Nanobody variants against an EthD domain-containing protein

The surface that this nanobody covers on its target, an EthD domain-containing protein from leotiomyceta, is mostly helical, with a neighbouring strand and loop. It mixes small alanines and glycines with larger nonpolar side chains and a few polar ones. All structures here are predicted, and every effect on binding is computed from them rather than measured.

Target sequence: MPAATATVLYPQTSDSDFKLDYYLSSHMPMVMKHFGPHGMTGYNVTKLTGTPSGDKSEYSVQCILQFEQADQIPKALAAEGATVMGDIPNFSNKQPVIFLGEVVGTN

Starting nanobody: EVQLVESGGGLVQPGGSLTLSCAASGFTFSDAWMAWYRQAPGKKRELVAVILVDDSTDYMKSVKGRFTISRDNAKNSVYLQMNSLRAEDTAVYYCAALDFKVVLVYWGQGTLVTVSS

Backbone model:
């Protein structure tokens, strides 16, 4: 019954090309439309601006997808993943790194 | 190392047919979802057809009834039979392998299909 997240991180290297306007206006609304029926409840997108020491982050963009329950994420990918993952070349020349998690505390 | 090599693209008249092939290596082919995507000039890349490990298939609306995806696990190959081709089918077609355990898509180099009279 715990809520779950998928944390999506896009690598930042000297040749990275990330089209943030497309991501926000086209990709993420499409993701919400396709994964919403499978228990996705929301998302947030963070532009990563660096480390506390002022260095560049190894990642440029973070997206956290929120789901009602952890077992929904594999089901959403099985149903809609080809459409969602196949859109990545339209905004990024880098494959994301993805971490799955269960929410174990909130305030 | 995953490799996907497409072939079979070319110039064809409207109403014609083509068969695209994709030879795969570097992963357990029978465990992968295989798909064809396409990208026309100035357009976004879009899913055309997908075939699952149980051989169930799905298609974009505009190609359903005209295109057929199939696979041959013995040859590590996936195919796209394209019939009744239209000018709007002109695009670079990409073979892809989808690995949902690590949420990655592996891409081929693409093969150009041009439909014109």

Numbering runs sequentially along each chain. Initially, the binder's framework residues Tyr37, Leu47 and Trp107 together cover target Ala82, Gly86 and Pro89, while the backbone of binder Arg45 hydrogen-bonds to target Asn90. CDR3 and one CDR1 residue supply most of the remaining contacts. Each round modifies the best design so far, called the reference.

Round 1 evaluates p.Val50Tyr in CDR2 with p.Phe100Ile in CDR3, and the result is a far looser predicted binder than the reference. Binder Val50 only grazes target Ala82, whereas Phe100 rests on target Leu77, Gly81 and Met85. The variant cannot be placed reliably, and the effects of the two substitutions cannot be separated.

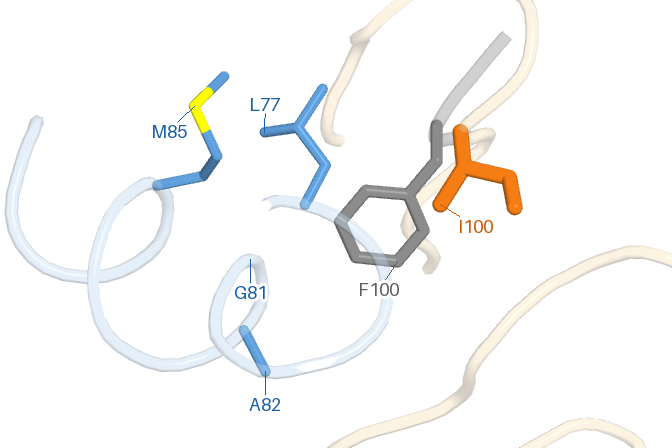
The substitution p.Phe100Ile, with the old side chain gray, the new one orange, and target Leu77, Gly81, Ala82 and Met85 blue. The close-ups each come from a single predicted structure, whose polar contacts are dashed; the discussion ignores those that don't recur across predictions.

In round 2, once p.Val105Asn is in CDR3, affinity is expected to be much lower. Val105 lies against target Met85, and its backbone hydrogen-bonds to target Gln95. No dependable binding geometry emerges for asparagine, whose polar amide is presumably a poor partner for methionine.

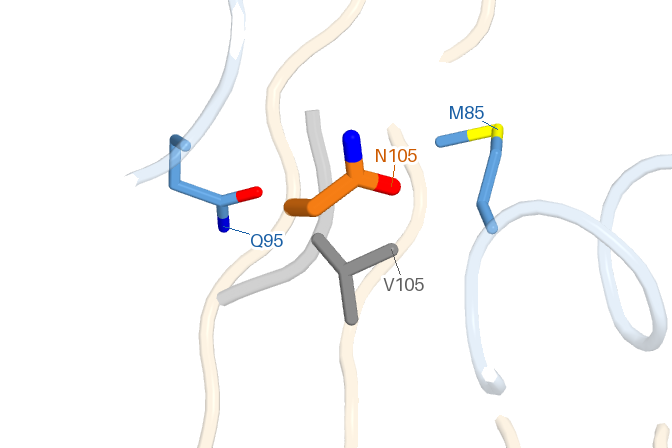
The p.Val105Asn variant laid onto the reference pose, beside target Met85 and Gln95.

Round 3 gives the mutant p.Phe100Leu, with predicted binding about preserved. Leucine keeps the contact with target Met85 but gives up Leu77 and Gly81, so the aromatic ring appears dispensable. The reference stays.

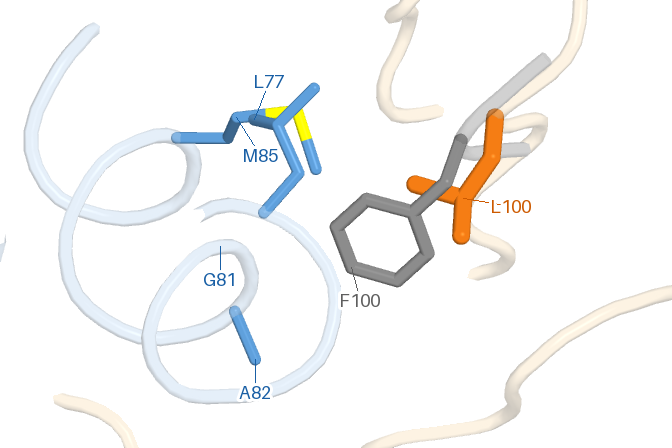
Binder p.Phe100Leu near target Leu77, Gly81, Ala82 and Met85.

In round 4, the model suggests that p.Leu104Ile, also in CDR3, leaves affinity about where it was. Leucine leans on target Gln95, while isoleucine, branched closer to the backbone, merely brushes target Met85. The exchange is not kept.

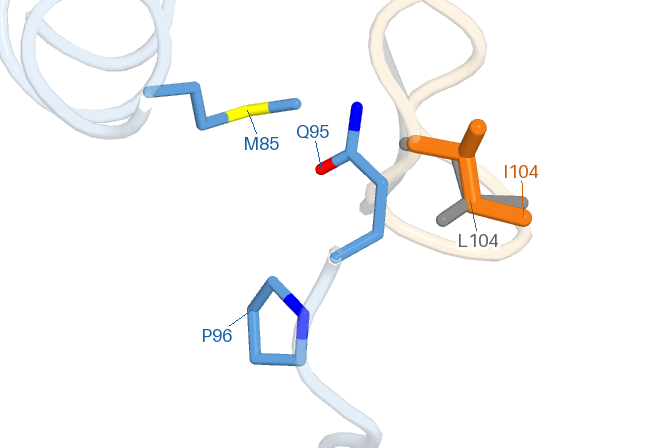
Binder p.Leu104Ile near target Met85, Gln95 and Pro96.

The computed interface for p.Leu104Trp, in round 5, is likely worse than that of the reference. Leucine's contact with target Gln95 gives way to an uncertain pose. The fused rings may be hard to accommodate, though no contacts confirm this.

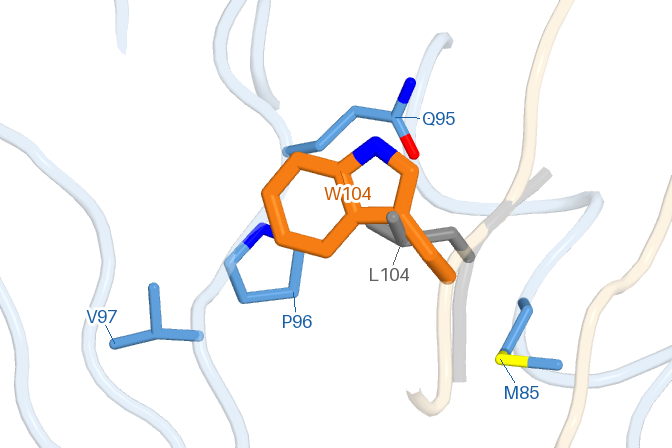
Binder p.Leu104Trp with target Met85, Gln95, Pro96 and Val97.

Round 6 evaluates p.Val103Tyr, and the resulting nanobody is predicted to bind more loosely. In CDR3, Val103 bridges the target's helical Met85 and strand residue Ile98. The variant has no trustworthy pose, so tyrosine may fit poorly in this version of the loop.

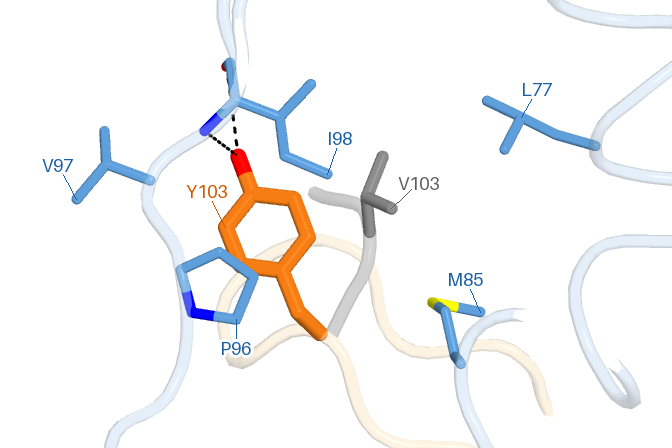
Binder p.Val103Tyr among target Leu77, Met85, Pro96 and Ile98.

Once p.Val105Tyr is in the sequence, in round 7, modelled affinity is far lower. Valine's contacts with target Met85 and Gln95 have no reliable replacement. Together with the asparagine result, this suggests a site that suits a compact, nonpolar side chain.

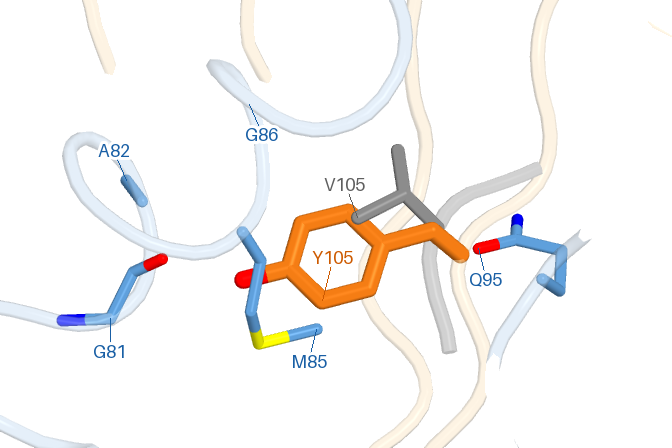
The p.Val105Tyr variant laid onto the reference pose, near target Gly81, Ala82, Met85, Gly86 and Gln95.

Round 8 combines p.Trp33Leu in CDR1 with p.Val103Ile, and predicted binding is enhanced. Trp33 touches target Ala78, whereas Leu33 has no lasting contact, and binder Phe100 now reaches that alanine. Ile103, one carbon larger than valine, retains target Met85 and Ile98 and adds Leu77. This round alone cannot apportion the gain, and both substitutions enter the new reference.

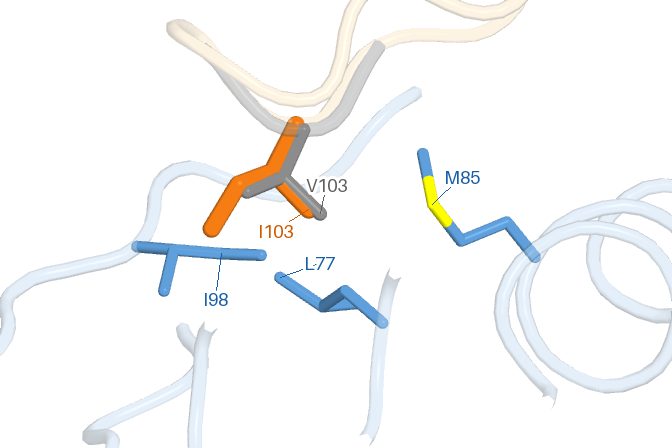
Binder p.Val103Ile with target Leu77, Met85 and Ile98.

In round 9, the model suggests that the reversal p.Ile103Val leaves affinity lower than before. Leu33 remains, so this comparison isolates a benefit of isoleucine, which is retained. Both side chains reach target Leu77, Met85 and Ile98 here, but isoleucine plausibly fills the space among them more completely.

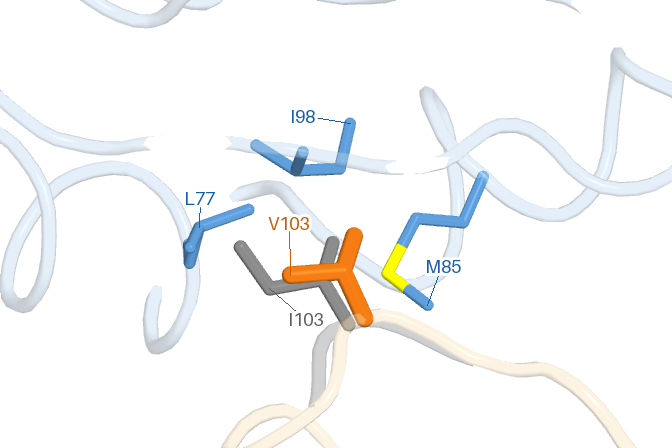
Binder p.Ile103Val with target Leu77, Met85 and Ile98.

For p.Leu104Lys with p.Val105Ala, in round 10, the computed interface is likely far worse than the reference's. The original pair engages target Gln95 and Met85, while the variant finds no convincing placement. Alanine may be too short to cover the methionine, but lysine's added charge could also matter.

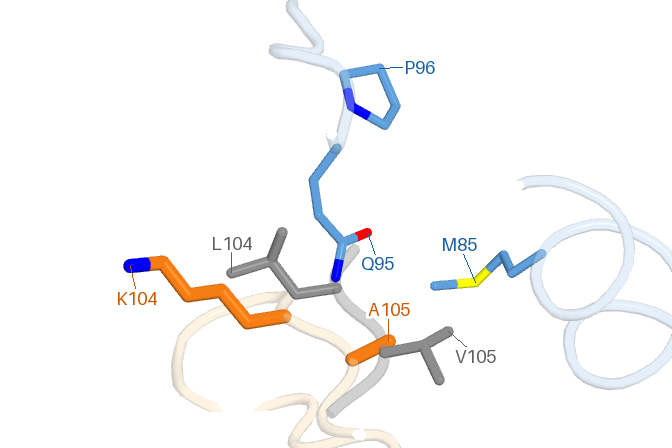
The p.Leu104Lys and p.Val105Ala variant laid onto the reference pose, near target Met85, Gln95 and Pro96.

Round 11 evaluates p.Leu104Tyr, and the result is a tighter predicted binder, which becomes the reference. Both leucine and tyrosine lie against target Gln95. A single flat ring may cover the glutamine better without the bulk of tryptophan, although the unchanged partner leaves the reason open.

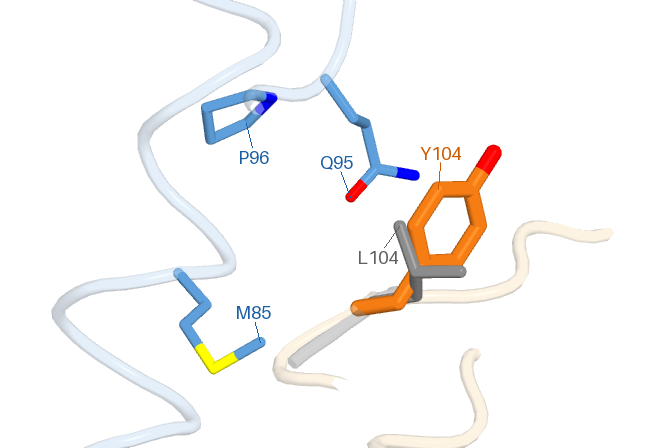
Binder p.Leu104Tyr near target Met85, Gln95 and Pro96.

Once p.Lys101Arg and p.Tyr104Arg are in CDR3, in round 12, affinity is expected to be lower. Neither residue at binder position 101 holds a steady contact, and Arg104 still meets target Gln95. Losing the ring is a plausible cause, but neither substitution is tested alone.

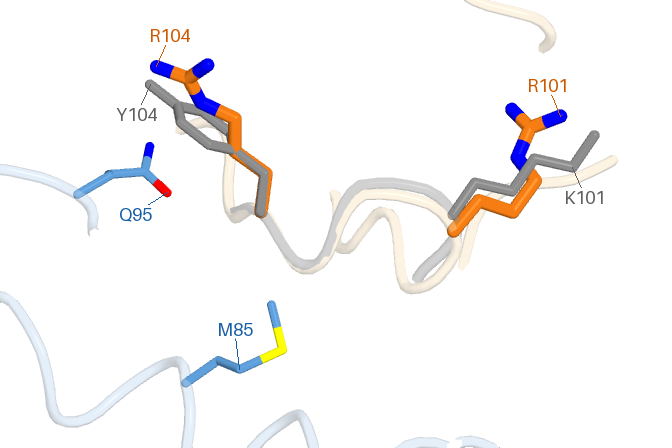
Binder p.Lys101Arg and p.Tyr104Arg with target Met85 and Gln95.

Round 13 returns to the mutant p.Phe100Leu, and predicted binding is enhanced. Leucine keeps target Leu77 and Ala78 while releasing Gly81 and Met85, and binder Leu98 now settles against target Gly81. This variant becomes the reference. The same substitution is neutral in round 3, so its value apparently depends on the changes made since, perhaps through a repacking of CDR3.

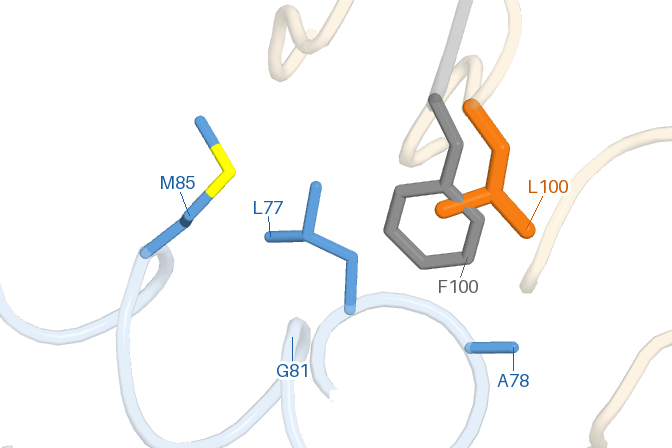
Binder p.Phe100Leu near target Leu77, Ala78, Gly81 and Met85.

In round 14, the model suggests that p.Leu100Ile with p.Ile103Tyr leaves affinity roughly where it was. Binder position 100 still touches target Leu77 and Ala78. Tyr103 keeps target Leu77, Met85 and Ile98 but trades the target's own Leu100 for Pro96, and binder Leu98 loses target Gly81. Tyrosine is thus tolerated in this setting, unlike in round 6, but the pair is not carried forward.

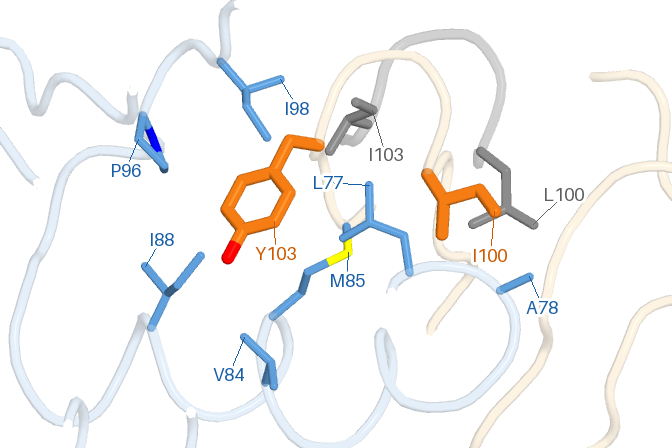
Binder p.Leu100Ile and p.Ile103Tyr among target Leu77, Ala78, Met85, Pro96 and Ile98.

The computed interface for p.Leu100Pro, in round 15, is likely about equal to the reference's. Proline keeps target Ala78 but loses Leu77, while binder Leu33 gains a contact with that alanine, possibly in compensation. Leucine stays at position 100.

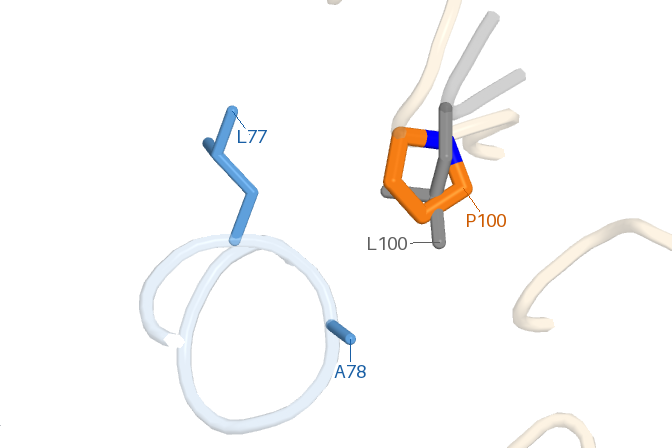
Binder p.Leu100Pro beside target Leu77 and Ala78.

Round 16 evaluates p.Leu98Val with p.Val105Trp, both in CDR3, and the nanobody is predicted to bind far more loosely. In the reference, Leu98 meets target Gly81 and Val105 engages target Met85 and Gln95, but the variant's position is unresolved. Crowding by tryptophan would agree with round 7, though shortening residue 98 may contribute.

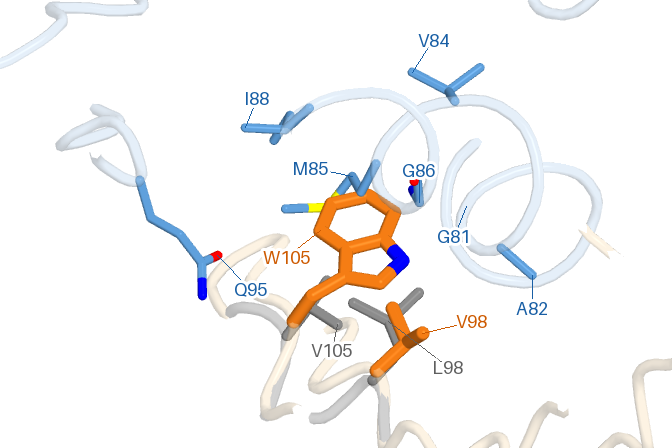
The p.Leu98Val and p.Val105Trp variant laid onto the reference pose, near target Gly81, Ala82, Met85 and Gln95.

The best design overall is that of round 13, carrying p.Trp33Leu, p.Phe100Leu, p.Val103Ile and p.Leu104Tyr. Its interface is confidently modelled, and its predicted binding is far better than that of the start.

Final nanobody: EVQLVESGGGLVQPGGSLTLSCAASGFTFSDALMAWYRQAPGKKRELVAVILVDDSTDYMKSVKGRFTISRDNAKNSVYLQMNSLRAEDTAVYYCAALDLKVIYVYWGQGTLVTVSS

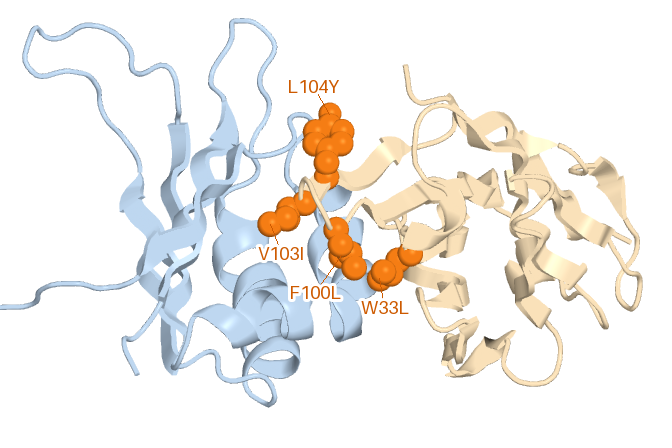
The whole final complex, with the target pale blue, the binder pale orange and the side chains that differ from the start as orange spheres.

For this target, the predictions favor a largely nonpolar CDR3 over target Leu77, Met85 and Ile98. The framework supports it, with binder Tyr37 hydrogen-bonding to the backbone of target Ala82, the backbone of binder Arg45 bonding to target Asn90, and binder Trp107 covering target Gly86 and Pro89, although no round varies these residues.

Within the binder's CDR3, the predictions favor valine at 105, against target Met85 with its backbone bonded to Gln95, along with isoleucine at 103 between the target's helix and strand and tyrosine at 104 against target Gln95. Binder position 100 is more forgiving: leucine is preferred to phenylalanine once the other substitutions are present, and proline does about as well. The changes to avoid are shortening 103 to valine, placing tryptophan at 104 and, above all, putting a polar or bulky side chain at 105. Positive charge at 104 and alanine at 105 are also suspect, though that evidence comes only from paired substitutions.